# Side-chain swaps in a nanobody against a PspA-associated domain-containing protein

The target was a PspA-associated domain-containing protein from Actinomycetes, possibly a single domain of it.

Target sequence: MIVRILGEGQWRIDDAVRAELNSLDDEVEAAVRADDSERLGVALSRLHDRVRAIGAELPLDELADSDLILPETDASLAEVRALLSESGEGLIPD

Starting nanobody, numbered sequentially along the chain: QVQLQESGGGLVQAGGSLRLSCAVSGSIFRIVATDWYRQAPGKQRELVASLYGLGRTKYADSVKGRFTITRDNAKNTVYLQMNSLKPEDTAVYYCHAAELIPGRPRSARYYWGQGTQVTVSS

Modelled complex:
């Protein structure tokens, strides 16, 4: 699977570890639902660290469509909430 | 289907300015990131500037303080304002966008423009 971290880059990750990444990503969603900025920061750091640890970073001339977009490491609750919207609509406010 | 069309390239003297435009056909609302890349002859493509999320920006160190990326949602256009241009900025500049795919949460499709030439004479 191809994972992009906004503002960081793109990684290729073995699909076999998708369940682990989904578990880390669930904690991001839980922090957003709790409106808890500090919890969100910890969850994002853990998710990003795991992606970097198990993934192979793609060079710029091999960029591919992303299977998963992750928010930037210091993303606010509002930024993450916008990315988590059901259809991705609203990431660029009018 | 998103299409990107660059414009605003050309020949300019060192120390001059240019503004590149990237017109986005279709809805810009699902665009999660727009980037400017450049490629000089015989060199690898490099990221110049990125505009992502709700308005965050990132710049290559070589252009920081001289280039500014902005977006005009009413015109569906992303701009790269290039000031204090140097001969080293000579390259083909490419617009790149990531569109979130409806019905596939947090998945994105990438699009490239065809490029616009910028030439900075000494």
């Amino acid at each position: 699977m191809i994972v992009r971290i906004l503002g960081e880059g793109q990684w290729r990750i073995d699909d076999a570890v998708r369940a682990e990444l989904n578990s880390l990503d669930d904690e991001v969603e839980a922090a957003v639902r709790a409106d808890d900025s500090e919890r969100l920061g910890v969850a994002l750091s853990r998710l990003h660290d795991r992606v970097r640890a198990i993934g192979a970073e793609l060079p710029l001339d091999e960029l591919a469509d992303s299977d998963l977009i992750l928010p930037e490491t210091d993303a606010s609750l509002a930024e993450v909430r916008a990315l988590l919207s059901e259809s991705g609509e609203g990431l660029i406010p009018d | 289907q998103v299409q990107l069309q660059e414009s605003g390239g050309g020949l300019v003297q060192a120390g001059g300015s240019l503004r590149l435009s990237c017109a986005v056909s279709g809805s810009i609302f699902r665009i999660v990131a727009t980037d400017w890349y450049r490629q000089a002859p015989g060199k690898q493509r490099e990221l110049v500037a990125s505009l992502y999320g709700l308005g965050r920006t990132k710049y290559a160190d070589s252009v920081k303080g001289r280039f500014t990326i902005t977006r005009d949602n009413a015109k569906n256009t992303v701009y790269l304002q290039m000031n204090s241009l140097k001969p080293e900025d000579t390259a083909v500049y490419y617009c790149h966008a990531a569109e979130l795919i409806p019905g596939r949460p947090r998945s994105a499709r990438y699009y490239w423009g065809q490029g616009t030439q910028v030439t900075v004479s000494s």

All structures and binding effects described here were computed, and none was observed in an experiment.

## R56N

R56N, in CDR2, was predicted to bind more weakly than the starting design, which remained the template (the best design so far). The arginine had formed salt bridges with an acidic cluster on the target, E72, D74 and E79, and hydrogen-bonded to the D74 backbone. Asparagine managed only hydrogen bonds to E72 and E79. A short, neutral amide was probably a poor substitute for a long cation among so many carboxylates.

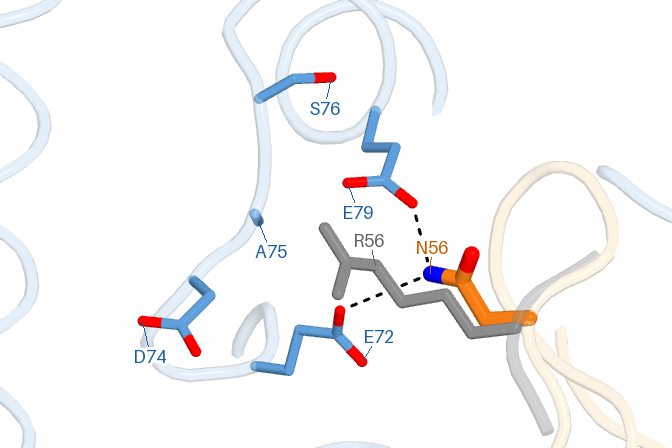
R56N beside target E72, D74 and E79, with the old side chain in gray, the new one in orange and target residues in blue. Only one of the repeated predictions is pictured each time, with dashes for its possible hydrogen bonds; the text counts only contacts that most of the models share.

## I28R+G53F+I101R

By the model, I28R+G53F+I101R was far less likely to bind. Position 28 in CDR1 made no lasting contact with either side chain, and R101 in CDR3 only grazed target D65 and S66. In CDR2, F53 reached target A82, while its neighbor Y52 lost contact with target G7. A ring in place of glycine may have crowded that loop, but no swap could be blamed individually.

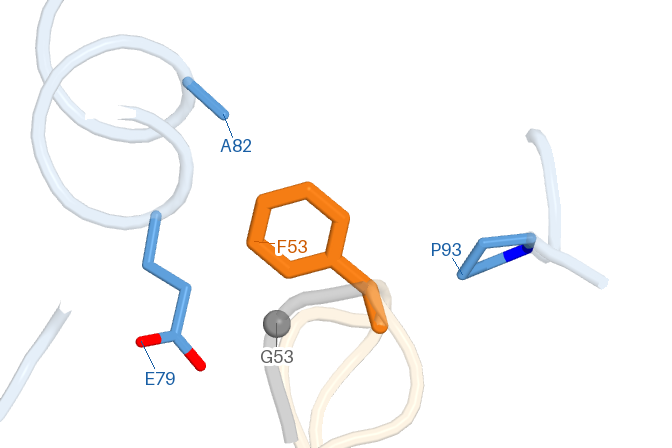
G53F near target E79, A82 and P93, with the old binder laid onto the new pose.

## D35T+R56K+R104F

The mutant D35T+R56K+R104F was predicted to bind much more weakly. It could not be placed on the target with confidence, so its contacts were unknown. In the template, D35 in CDR1 had paired with target R4, R56 had engaged the acidic cluster, and R104 in CDR3 had brushed target D67. Altering these complementary charges together may have been too disruptive.

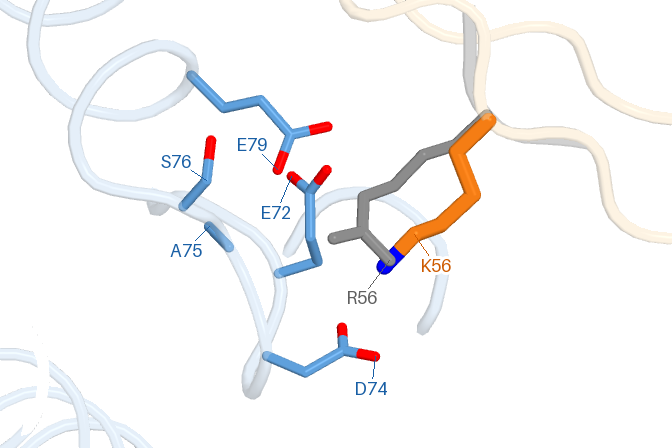
R56K near target E72, D74 and E79, with the mutant laid onto the earlier design's pose.

## I101N

I101N made the nanobody more likely to bind, by the model, and became part of the template. Neither side chain at this CDR3 position held a steady contact with the target. Elsewhere, binder R56 lost its salt bridge to target D74, and binder S107 traded a hydrogen bond for packing against target D67. Removing an unused hydrophobic group may have suited the loop, but the contacts did not explain the gain.

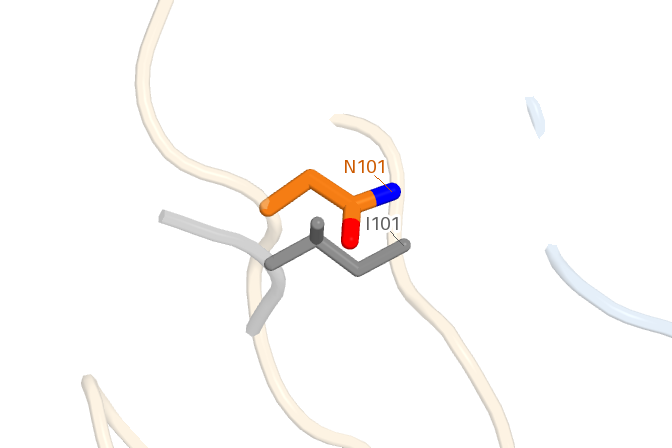
I101N, with no target residue close enough to be drawn.

## Y52F

Predicted binding fell sharply with Y52F in CDR2. Phenylalanine lay against target L6, G7 and E72, just as tyrosine had, but the nanobody shifted on the target. Binder D35 lost its salt bridge to target R4, and binder R56 its hydrogen bond to the target D74 backbone. The tyrosine hydroxyl may have helped set the orientation beside the acidic cluster, although it had shown no hydrogen bond to the target in the template.

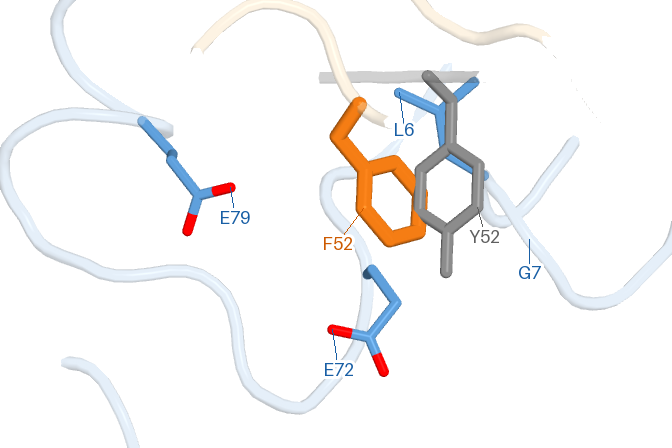
Y52F with target L6, G7, E72 and E79.

## R30I

R30I, in CDR1, was less likely to bind, by the model. Arginine had donated hydrogen bonds to the backbone of target A82 and S85, where a helix gives way to a loop. Isoleucine simply rested against target E86. Exposed backbone carbonyls favor hydrogen-bond donors, so a hydrocarbon side chain probably had too little to offer here.

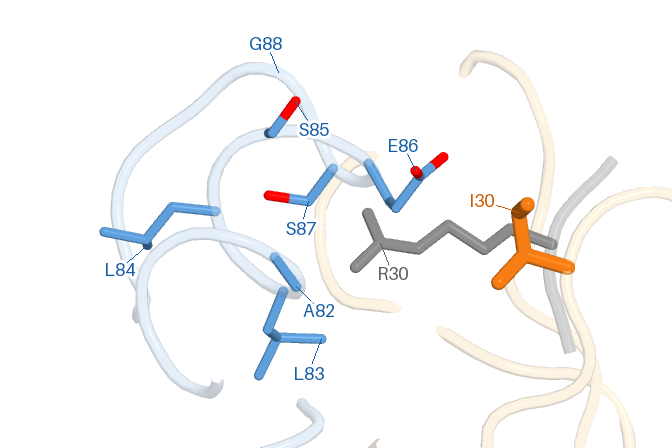
R30I alongside the target stretch from A82 to G88.

## T34I+A98V+Y110T

T34I+A98V+Y110T was predicted to bind more tightly, and all three swaps joined I101N in the template. In CDR1, T34 had only skimmed target I92, whereas I34 settled against target L91. In CDR3, V98 turned a marginal contact with target R4 into real packing. T110 gave up the tyrosine's hydrogen bonds to target R4, Q10 and S66, but kept its contact with A64 and its backbone hydrogen bond to D65.

Binder L51 and R71 also gained contacts with target L91, while the salt bridge from binder D35 to target R4 disappeared. Better burial of the target's hydrophobic tail may have outweighed the polar losses, though the swaps were not tested separately.

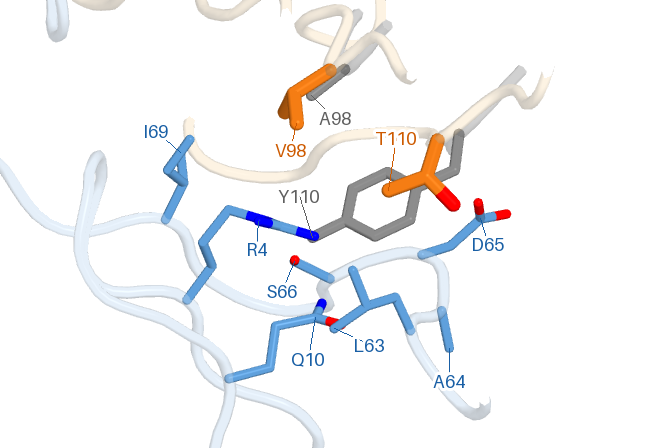
Y110T and A98V near target R4, Q10 and the loop from L63 to S66.

## A33E

With A33E in CDR1, predicted binding was essentially unchanged, and the template kept alanine. That small side chain had lightly touched target L6 and L91. Glutamate added a salt bridge to target R4 and a hydrogen bond to the G7 backbone, but binder R30 lost its hold on target A82 and L83. The gains and losses may have canceled, especially as a new ion pair must pay for shedding water.

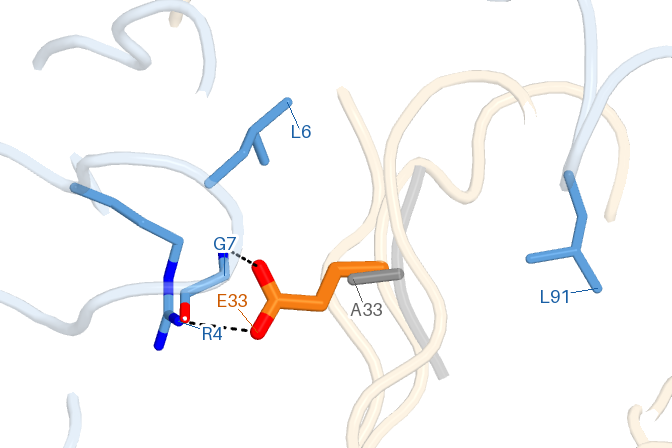
A33E among target R4, L6, G7 and L91.

## L54W

The model rated L54W, in CDR2, far less likely to bind. Leucine had sat against E79 and A82 on a target helix. Tryptophan kept those contacts, reached target L83 and hydrogen-bonded to E79. However, binder R30, V32 and Y37 lost their packing against target L83, L6 and L63, respectively. The bulky indole seemed to win local contacts at the expense of the wider fit.

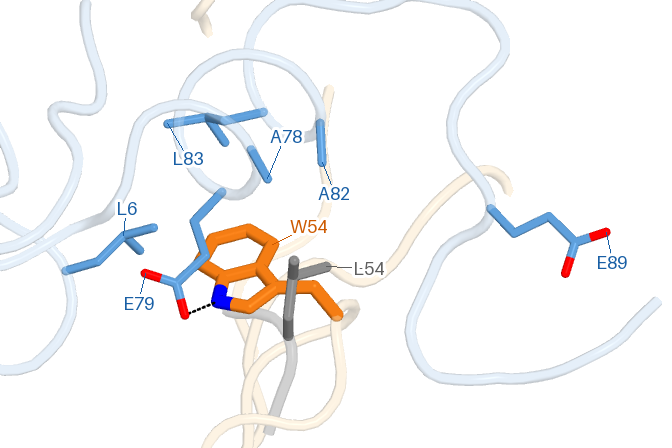
L54W beside target A78, E79, A82 and L83.

## R56K

On its own, R56K was predicted to bind more weakly. The local contacts did not show why: lysine kept everything arginine had done and regained the salt bridge to target D74. The losses came farther away, where binder R30 let go of target A82 and L83. Positive charge alone was apparently insufficient, and the shape of arginine's flat guanidinium group may have mattered.

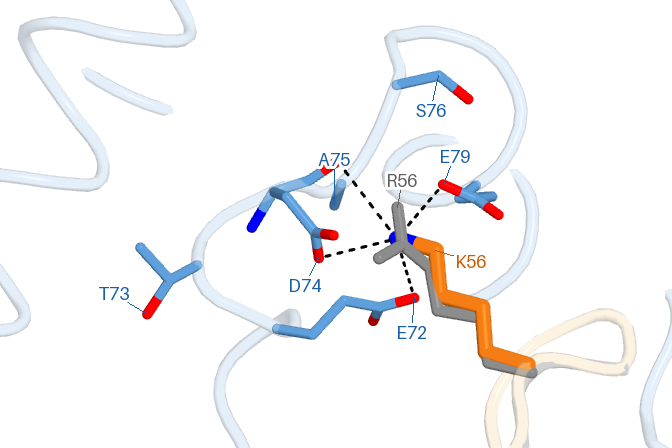
R56K facing target E72, D74 and E79.

## I31L

Swapping in an isomer, I31L, left the nanobody less likely to bind, by the model. The main chain of this CDR1 residue had hydrogen-bonded to that of target L91. With leucine, the bond moved to target I92, which the side chain also touched, and binder R71 stopped packing against target L91. A change in branching may have nudged the tail into a less favorable alignment.

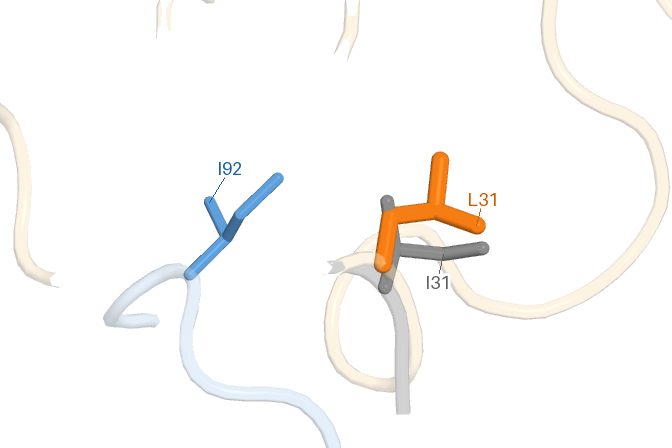
I31L next to target I92.

## R56S

R56S brought a large drop in predicted binding. Serine offered just a hydrogen bond to target E79, in place of arginine's salt bridges to E72 and E79 and its bond to the D74 backbone. Binder Y52 picked up a hydrogen bond to target E72, evidently too little to compensate. Serine probably lacked both the reach and the charge for this cluster.

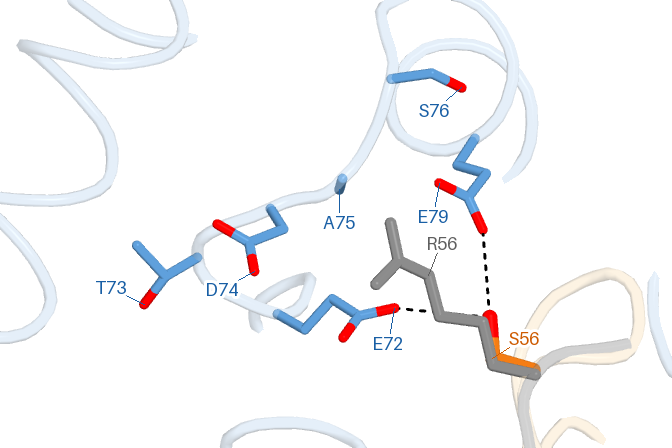
R56S with the target loop from E72 to S76 and nearby E79.

## L54V

The L54V mutant was much less likely to bind, by the model. Valine still touched target E79 but no longer reached A82, and binder R30 lost its contacts with target A82 and L83. Taken with the tryptophan result, this suggested that the helix surface suited leucine's particular length and shape, beyond simple hydrophobicity.

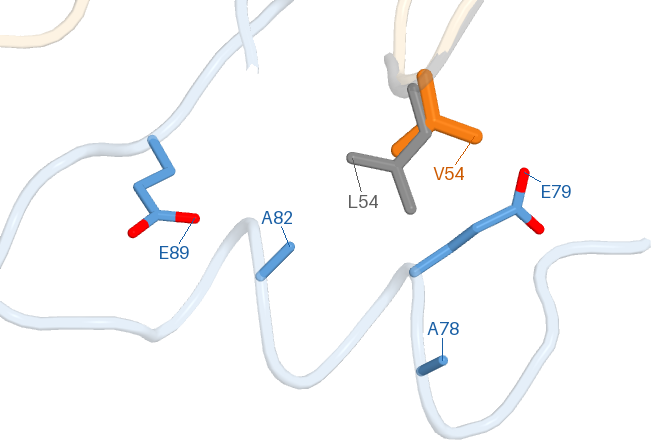
L54V near target A78, E79 and A82.

## I31V+R56T+L100I

Weaker binding was predicted for I31V+R56T+L100I. V31 preserved the main-chain bond to target L91 and added contact with I92. T56 had only a hydrogen bond to target E79 where arginine had made salt bridges, and in CDR3, I100 merely grazed target I69 and L83, which leucine had covered. Either loss could have been responsible, and the valine's own effect could not be separated.

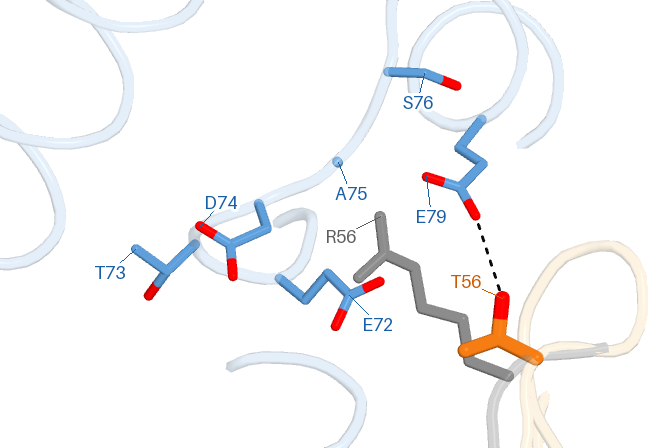
R56T opposite target E72, D74 and E79.

## L54D

L54D was less likely to bind than the template, by the model. Aspartate gave up leucine's contact with target A82 and brought a negative charge close to target E72 and E79, which was presumably unfavorable. It did hydrogen-bond to target S76 and, through its backbone, to E79. Those bonds may explain why it cost less than valine or tryptophan.

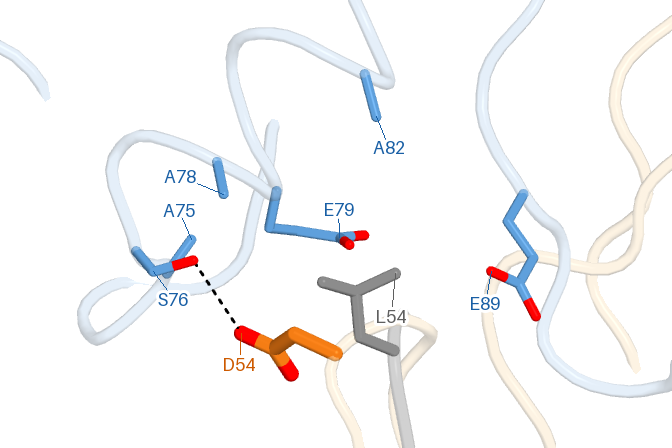
L54D among target S76, E79 and A82.

## R30Q

R30Q was predicted to bind more tightly and was carried into the template. Arginine had hydrogen-bonded to the backbone of target A82, L83, S85 and E89. Glutamine concentrated on the loop beyond the helix, bonding to the backbone of S87, G88 and E89. Binder F29 gained contact with target G88, and binder L100 and R106 with target E86.

An amide can both donate and accept hydrogen bonds, which probably suited this exposed main chain. That reading also fitted the earlier loss with isoleucine, whose side chain can do neither.

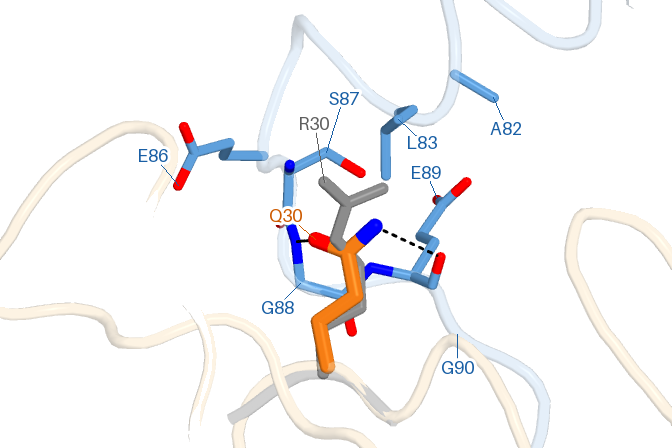
R30Q beside target A82, L83 and the loop from E86 to G90.

## F29I+L51W+G53I

By the model, F29I+L51W+G53I made binding far less likely. In CDR1, F29 had lain against target E86 and G88, while I29 scarcely reached G88. In CDR2, W51 met target P93 instead of L91, and I53 pressed against target L83 and L91 where glycine had made only faint contacts. Binder Q30 also lost its hold on target E89. Added bulk may have displaced the tail, though losing the phenyl ring could also have contributed.

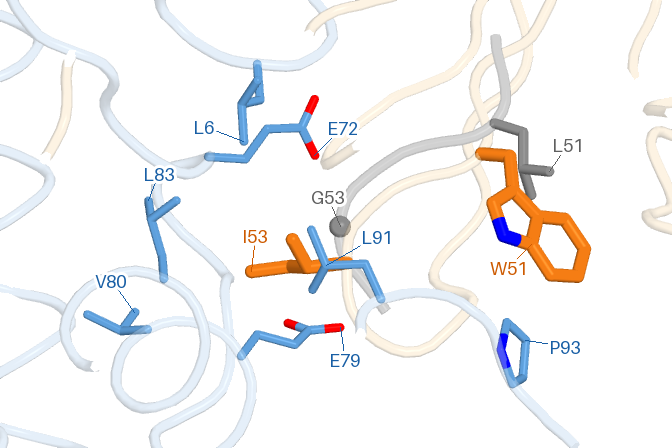
G53I and L51W near target L83, L91 and P93.

## The final design and what this target wants

The best design was R30Q+T34I+A98V+I101N+Y110T. It was predicted to bind far more tightly than the starting nanobody, with a confidently modeled interface.

Final sequence: QVQLQESGGGLVQAGGSLRLSCAVSGSIFQIVAIDWYRQAPGKQRELVASLYGLGRTKYADSVKGRFTITRDNAKNTVYLQMNSLKPEDTAVYYCHAVELNPGRPRSARTYWGQGTQVTVSS

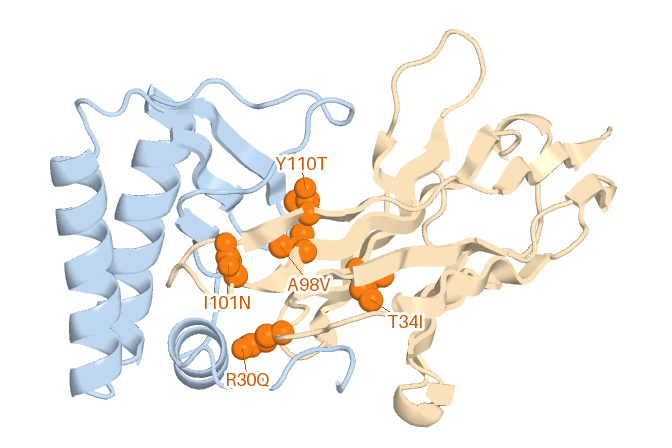
The whole final complex, with the target pale blue, the binder pale orange and the side chains that differ from the start as orange spheres.

Around target E72 and E79, the predictions favored the original CDR2: arginine at 56, tyrosine with its hydroxyl at 52, and leucine at 54 reaching target A82. Even conservative swaps at these positions weakened predicted binding.

Along the target's tail, they favored glutamine at binder position 30 to bond with the exposed backbone, and isoleucine at 31 for main-chain pairing with target L91. Binder I34 and L51 supplied aliphatic cover for target I92 and L91.

In CDR3, R106 formed salt bridges with target D25 and E29, L100 covered target I69 and L83, and main-chain bonds ran from binder 106, 108 and 110 to target I69, S66 and D65. R106 was never swapped, so its importance rested on contacts alone. Asparagine was preferred over isoleucine at 101, while V98 and T110 were supported only together with I34.

The predictions argued against shortening R56, placing an acid at 54 or changing its size, and putting a hydrophobic residue at 30. Bulk at G53 also looked risky, though it was only tried alongside other swaps. Overall, they favored modest side chains that engaged the tail while leaving CDR2 intact, and a new local contact was no guarantee of a gain.